The target is an excisionase family DNA binding protein from Amycolatopsis (possibly just one domain of it): MRIATRAGRPAHYTISQAASMLGVGEPRIHRAIRLGTLRAERRNGRLVIPAPALIKLLGRPMVGGAG
The starting binder is a nanobody, with residues numbered straight along the chain: QVQLVESGGGLVQTGGSLRLSCAASGRTSSNYPMGWFRQAPGKEREFVSSIVFEGDIMFYANSVKGRFTISRDNAKNTVYLQMNSLKAEDTAVYYCAANTRGILEVTTAGSYDYWGQGTQVTVSS

Co-folded model of the target and the binder:
């Protein structure tokens, strides 16, 4: 599986950005973080998602359920 | 609720290029992931490429890497698949798909709830 990204994409995404990219509400992103399926970190007091963590989540094959 | 219409298929010689289009209508949100799958006679439908809107993150099957490029025109709600350096093995019906269910995985057919009718791509030598 090959992954490509646009030049100039952010190194981190806010919760709002990740939700918007996927067409989901922010609670879905918070749930993934709480459950440990999406790694997050703090930068300047804000919770953000590293781009590699989001890419890993999106490319993981589904096994037995909706994420 | 979402209708997907593929176009741009056809007959092309090995080494040639085609550009597929997938026009989406019915739902006004353009944020949901979209992708391309293909099915050759006697084979299972396989993942080709997908695009996550606004983040410009794209996924490709290993079999098409470096030859195919997925892109999206948000103003037209249209996704494209530029196919270069075509091979006989690329012969298949190509299907456009949309994941409007909020599934956080974009490389398997089960993640997609809306599908187009397909467009035939035939690569001859």
């Amino acid at each position: 599986m090959r992954i490509a990204t646009r030049a100039g994409r952010p190194a981190h995404y806010t919760i709002s950005q990740a939700a918007s990219m996927l067409g989901v509400g922010e609670p879905r992103i918070h749930r993934a973080i709480r459950l440990g399926t999406l790694r997050a970190e703090r930068r300047n007091g804000r919770l953000v998602i590293p781009a590699p963590a989001l890419i890993k989540l999106l490319g993981r094959p589904m096994v037995g359920g909706a994420g | 609720q979402v209708q997907l219409v593929e176009s741009g298929g056809g007959l092309v010689q090995t080494g040639g290029s085609l550009r597929l289009s997938c026009a989406a209508s019915g739902r006004t949100s353009s944020n949901y992931p979209m992708g391309w799958f293909r099915q050759a006679p006697g084979k299972e439908r396989e993942f080709v490429s997908s695009i996550v809107f606004e983040g410009d993150i794209m996924f490709y099957a290993n079999s098409v890497k470096g030859r195919f490029t997925i892109s999206r025109d948000n103003a037209k709600n249209t996704v494209y698949l530029q196919m270069n350096s075509l091979k006989a093995e690329d012969t298949a019906v190509y299907y456009c798909a949309a994941n409007t269910r909020g599934i956080l995985e974009v490389t398997t057919a089960g993640s997609y709830d809306y599908w187009g009718q397909g467009t035939q791509v035939t690569v001859s030598s």
Everything below, structures and outcomes alike, is computed rather than measured: each edit's effect was inferred from how favorably a structure prediction model judged the resulting interface.

Trial 1 combined I57Y in CDR2 with G102Y and I103F in CDR3. In this triple variant, recognition of the target was predicted to be far poorer, so the reference stayed as it was. In the reference, the binder's I57 packed against the target's I55, G102 made a backbone H-bond to the target's R28, and I103 sat only loosely near R28 and M62. The model gave no trustworthy placement for the new side chains. All three were bulkier, so crowding is a plausible reason, but the edits can't be separated.

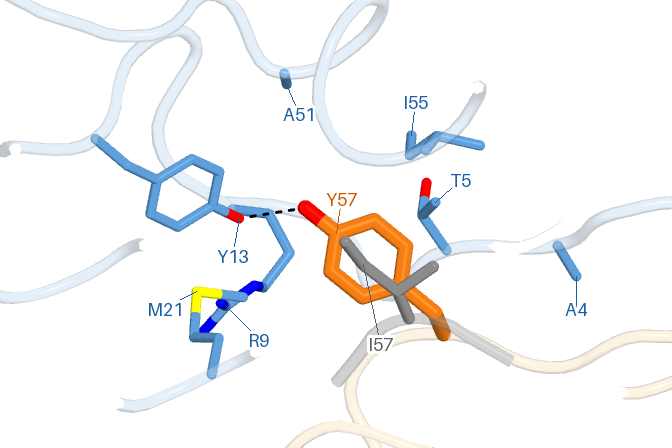
Close-up of I57Y, with the old side chain in gray, the new one in orange and target residues including Y13, M21 and I55 in blue. These views use one predicted model apiece and draw its polar contacts as dashes; the text goes by what most predictions agree on, which may be fewer bonds.

Trial 2 was a single CDR3 edit, L104I. It was predicted to weaken binding to the target, and the reference was kept. The binder's L104 had nestled among the target's L22, R28 and L57; the contacts of I104 couldn't be read with any confidence. Isoleucine is as greasy as leucine and the same size, so I'd guess the different branching of the side chain fit this spot less well.

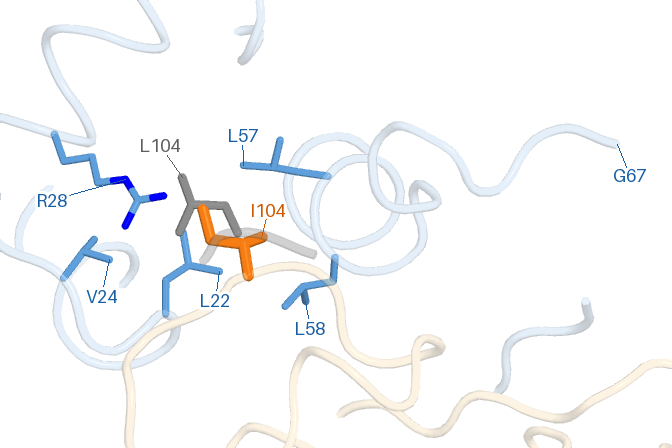
Close-up of L104I beside the target's L22, R28 and L57.

Trial 3 was S111N, toward the end of CDR3. If I had to sum up S111N in a word, it'd be "worse", as a prediction, and the reference didn't change. Neither S111 nor N111 had a steady contact with the target. The one recorded shift was elsewhere, with the binder's E105 now packing on the target's G59. Those contacts don't explain the drop.

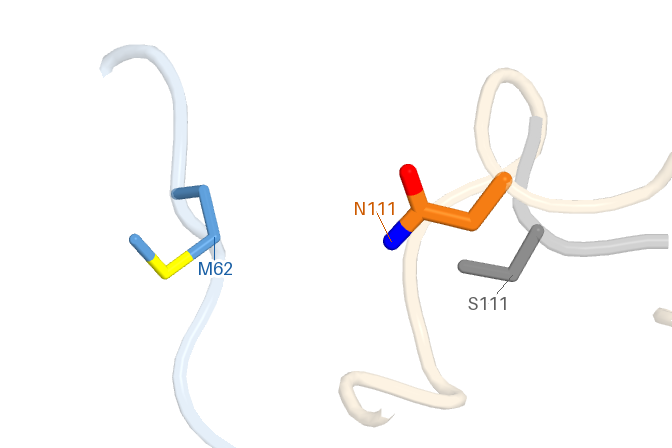
Close-up of S111N, with the target's M62 drawn.

Trial 4 paired G55Y in CDR2 with G102K in CDR3. In this model, the pair appeared to leave the binder much worse at binding the target, and neither edit was kept. G55 had no steady contact before, while G102 held its backbone H-bond to the target's R28. The variant's pose was too uncertain to say what replaced that. Lysine would bring a positive charge close to R28, which is also positive, so repulsion may have contributed.

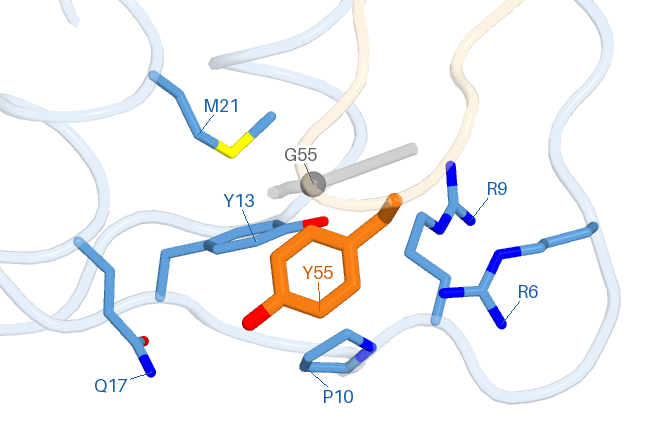
Close-up of G55Y, with target residues including R6, R9 and Y13.

Trial 5 was D56M in CDR2. Adding D56M to the binder should make binding weaker, according to the prediction, so D56 stayed in the reference. D56 had paired with the target's R6 twice over, through a backbone-backbone H-bond and a salt bridge. M56 kept the backbone H-bond and packed on R6, but couldn't form the salt bridge. The binder's T107 also picked up packing on the target's G59. The lost charge pairing is the likeliest reason for the drop.

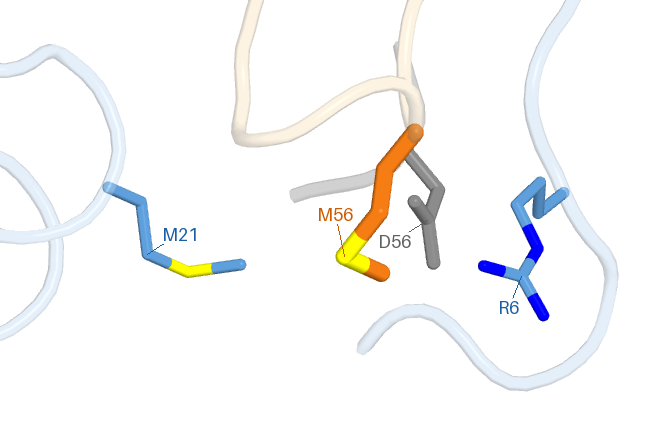
Close-up of D56M beside the target's R6 and M21.

Trial 6 brought together G55S in CDR2 and I103M and E105T in CDR3. The predicted outcome of the three was a loss of binding to the target, and the reference stood. S55 only grazed the target's R6, and M103 made no more than light contact with R28. The binder's E105 had packed on the target's R60 and P61, whereas T105 touched L57, L58 and R60 only weakly. Elsewhere, L104 stopped packing on R28 and T108 began packing on M62. Taking a negative charge away from R60 may have hurt, though no edit was tested alone.

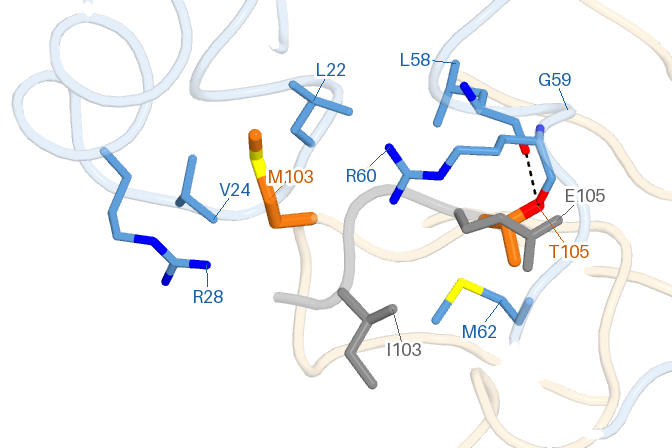
Close-up of E105T and I103M, with target residues including R28, L58, R60 and M62.

Trial 7 joined N31D in CDR1 and R101W in CDR3. In the N31D, R101W variant, recognition of the target was predicted to be far poorer, and the reference carried on unchanged. The binder's N31 had lain lightly against the target's S20, M21, L22 and G23, and R101 had brushed R28. The model couldn't settle on a pose for the variant. Aspartate puts a charge beside the greasy M21 and L22, which may be part of the problem, but the tryptophan could equally be responsible.

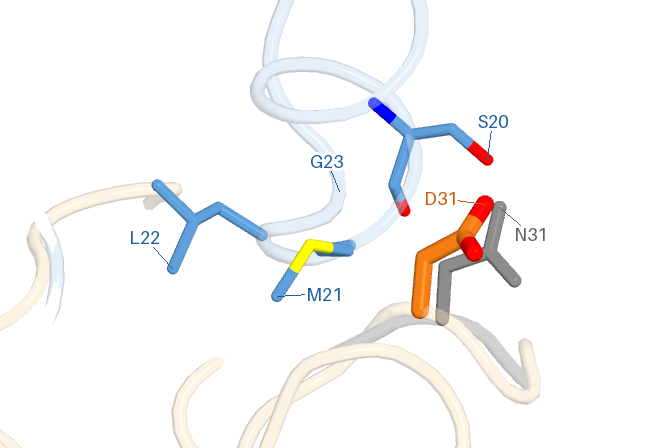
Close-up of N31D, with the variant laid onto the earlier design's pose, near the target's S20, M21, L22 and G23.

Trial 8 was V106A in CDR3. V106A was predicted to weaken binding to the target, so V106 stayed. Both residues made a backbone-backbone H-bond with the target's L58, but only valine also packed on it. Contacts shifted nearby too: the binder's F59 lost I55, G102 lost its H-bond to R28 and L104 lost L57, while I103 gained a backbone-backbone H-bond with L22. The simplest reading is that alanine is too small to fill the space against L58.

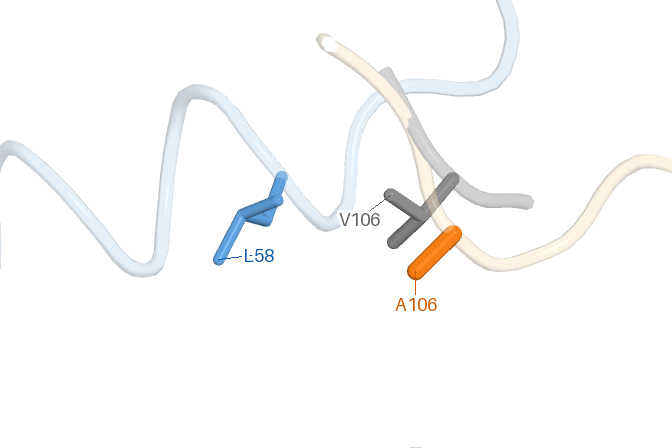
Close-up of V106A against the target's L58.

Trial 9 was M58F in CDR2. If I had to sum up M58F in a word, it'd be "worse", and by a wide margin in the prediction; the reference kept M58. That residue had packed on the target's A4 and made a backbone-backbone H-bond with it. F58 came without a dependable pose. A rigid aromatic ring is probably a poor match for a place that suited flexible methionine.

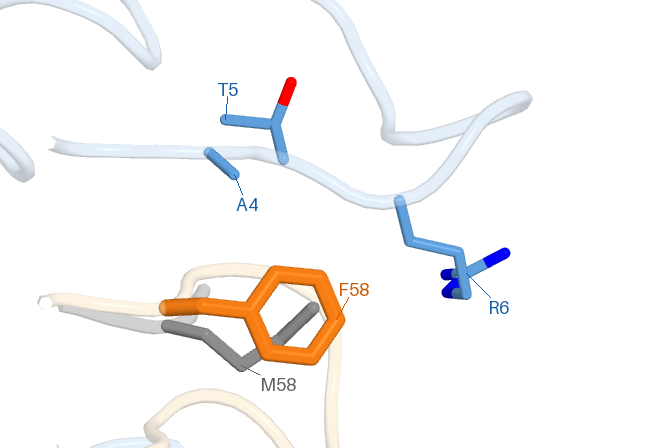
Close-up of M58F beside the target's A4, T5 and R6.

Trial 10 put N31H in CDR1 together with I103V and V106F in CDR3. In this model, the trio appeared to leave the binder much worse at binding the target, and none of it was carried forward. The starting contacts were N31's light touches around the target's S20 to G23, I103's near R28 and M62, and V106's packing and backbone H-bond at L58. None of the replacements could be placed reliably. Phenylalanine may be too big for the spot at L58, but the edits came together.

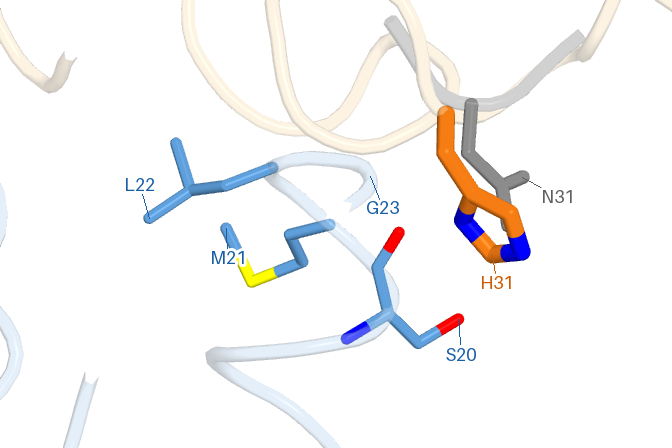
Close-up of N31H, with the variant laid onto the earlier design's pose, near the target's S20, M21, L22 and G23.

Trial 11 made two CDR2 edits, E54I and M58I. Adding them to the binder should make binding tighter, by this prediction, and both entered the reference. E54 had barely met the target's R6; I54 packed on it. I58 kept the packing and backbone H-bond at A4. Elsewhere, the binder's G55 gained a backbone-backbone H-bond with R6, I57 packed on L58, and T108's side chain H-bonded to the backbone of M62. Isoleucine can lie along the greasy part of arginine's side chain, which may have helped, but the pair can't be split.

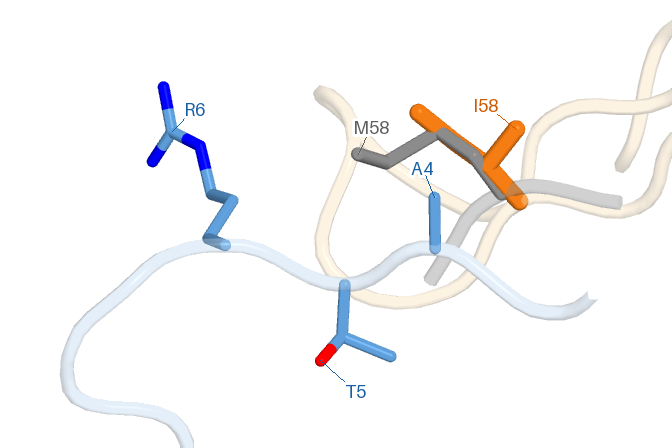
Close-up of M58I beside the target's A4, T5 and R6.

Trial 12 combined F59A in CDR2 with G102A in CDR3. The predicted outcome of the two was a large loss of binding to the target, and the reference held. The binder's F59 had covered the target's M1, I3, I55, L58 and G59, while G102 made its backbone H-bond to R28. The variant had no pose worth reading. Swapping a large aromatic side chain for a methyl group probably gave up much greasy contact, though G102A may have added to the loss.

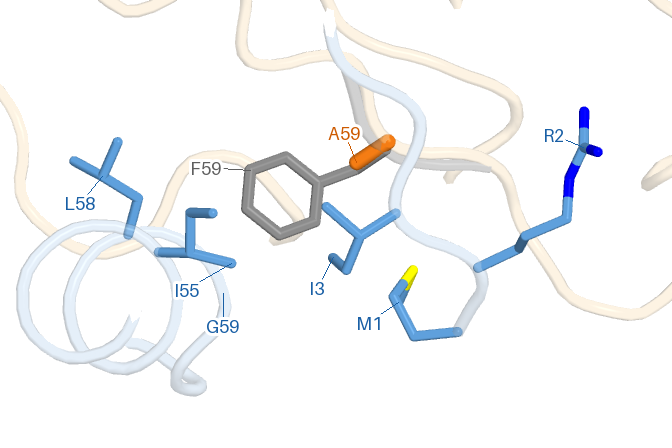
Close-up of F59A, with the variant laid onto the earlier design's pose, near the target's M1, I3, I55 and L58.

Trial 13 joined Y32H in CDR1 with E105S and T107R in CDR3. In this variant, recognition of the target was predicted to be far poorer, leaving the reference alone. Y32 had only grazed the target's L22, E105 had packed on R60, P61 and M62, and T107 on M1. What the new residues did couldn't be resolved. The edits removed a negative charge near the target's positive R60 and added a positive one to the same loop, an unfavorable change on charge grounds.

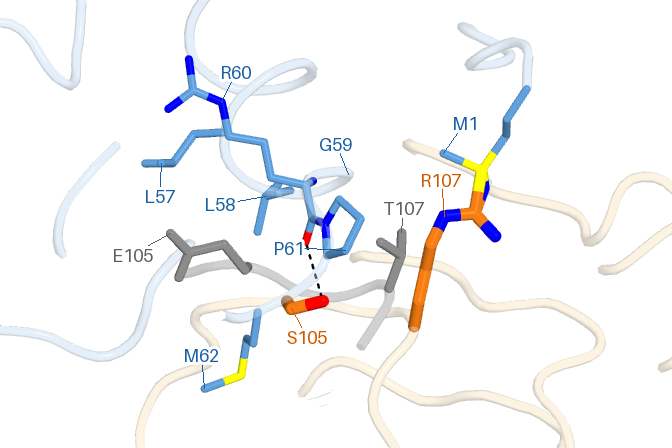
Close-up of E105S and T107R, with target residues including M1, G59, R60 and P61.

Trial 14 combined I57D and F59Y in CDR2 with I103M in CDR3. The three together were predicted to weaken binding to the target severely, and the reference didn't move. The binder's I57 had packed on the target's M21, I55 and L58, F59 on M1, I3, I55, L58 and G59, and I103 on M62. The model offered no believable arrangement for the replacements. Aspartate's charge among those greasy residues is a likely contributor, but not an isolated one.

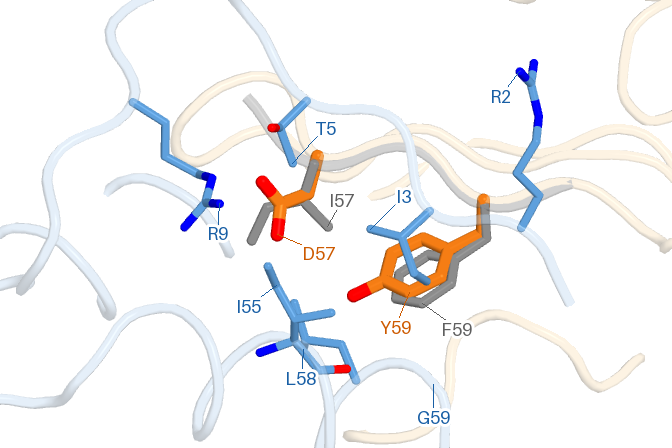
Close-up of F59Y and I57D, with the variant laid onto the earlier design's pose, near target residues including I3, I55 and L58.

Trial 15 was T107I in CDR3. If I had to sum up T107I in a word, it'd be "better", as a prediction, and I107 joined the reference. T107 had packed only on the target's M1; I107 reached M1, G59 and R60. The binder's G55 lost its backbone H-bond with R6 along the way. The larger, greasier side chain probably gained more from its wider packing than that H-bond was worth.

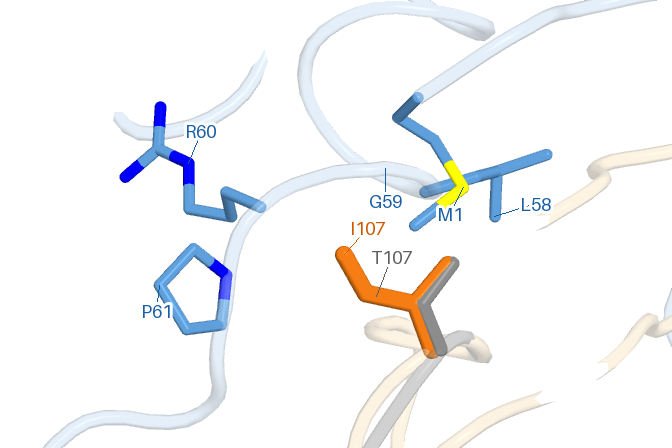
Close-up of T107I, with target residues including M1, G59 and R60.

Trial 16 took I58 back to methionine (I58M) and added L104F and T108P in CDR3. In this model, the three appeared to leave the binder better at binding the target, and all became part of the reference. M58 kept its backbone H-bond with the target's A4 and packed on A4 and T5. F104 spread over L22, R28, I29, A32 and L57, where L104 had met only R28 and L57. P108 gave up T108's side-chain H-bond to the backbone of M62, but packed on P61, M62 and V63. The binder's G55 regained its H-bond with R6, while I54 no longer packed there. Phenylalanine's broad greasy surface is a reasonable explanation, with credit shared among three edits.

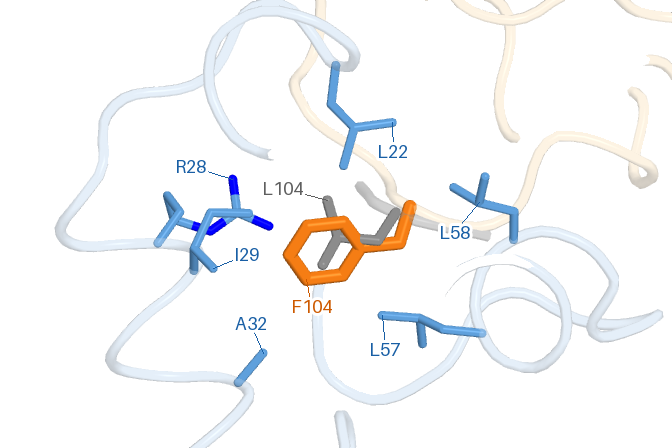
Close-up of L104F, with target residues including L22, R28, I29, A32 and L57.

Trial 17 combined N31M in CDR1, I57W in CDR2 and F104M in CDR3. Adding these edits to the binder should make binding much weaker, by the prediction, so the reference was left intact. N31's side chain had H-bonded to the backbone of the target's S20, and M31 had no steady contact. W57 touched more than I57 had, adding T5, Y13, M21 and A51 to L54 and I55. M104 kept L22 and L57 but lost R28, I29 and A32. Losing F104's broad packing may have outweighed the tryptophan's extra contacts.

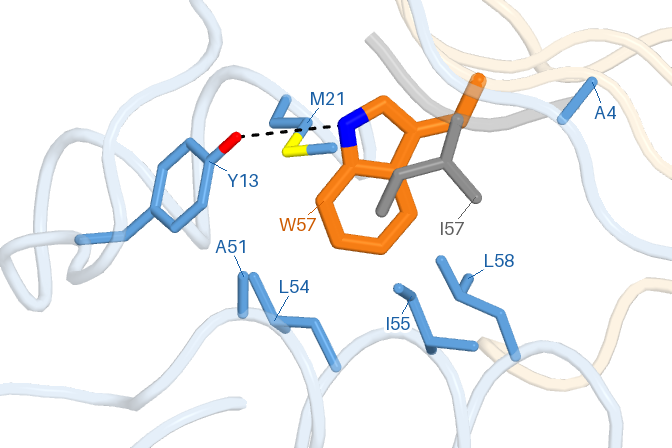
Close-up of I57W, with target residues including Y13, M21, L54 and I55.

The best design overall was therefore the one from trial 16, predicted to bind far better than the start. It differs by E54I, L104F, T107I and T108P: QVQLVESGGGLVQTGGSLRLSCAASGRTSSNYPMGWFRQAPGKEREFVSSIVFIGDIMFYANSVKGRFTISRDNAKNTVYLQMNSLKAEDTAVYYCAANTRGIFEVIPAGSYDYWGQGTQVTVSS

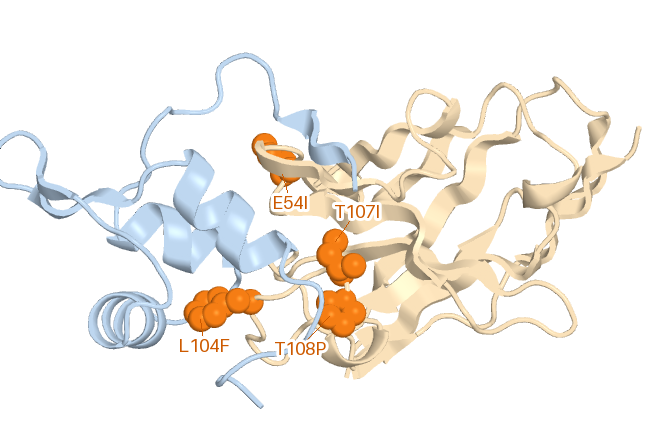
The whole final complex, with the target in pale blue, the binder in pale orange and the side chains that differ from the start as orange spheres.

So what does this target want from a binder? The predictions favor a CDR2 that runs along the target's R2 to R6 stretch, with backbone H-bonds from D56, M58 and Y60. Keep D56 for its salt bridge with R6, and avoid phenylalanine at 58. Position 57 seems to want a mid-sized greasy residue and 59 a phenylalanine, although the failures there (Y, D and W at 57; A and Y at 59) all came in combinations.

In CDR3, V106 looks well sized for L58: alanine alone was worse, and phenylalanine failed in company. Isoleucine at 107 is the best-supported gain, since it was tested alone. Phenylalanine at 104 and proline at 108 look promising for greasy contact but arrived together, and isoleucine at 104 did worse. E105 suits the positive R60, and G102 is best left as glycine, with its backbone H-bond to R28; the evidence for both comes from combined edits. The same goes for N31, whose side chain reaches the backbone of S20.

Broadly, the predictions favor greasy side chains of the right size over L22, L57, L58 and the M1 and P61 to V63 edges, and negative charge kept opposite R6 and R60. They disfavor charge placed among the greasy residues, and they give no support to the idea that a bigger side chain with more contacts is automatically better.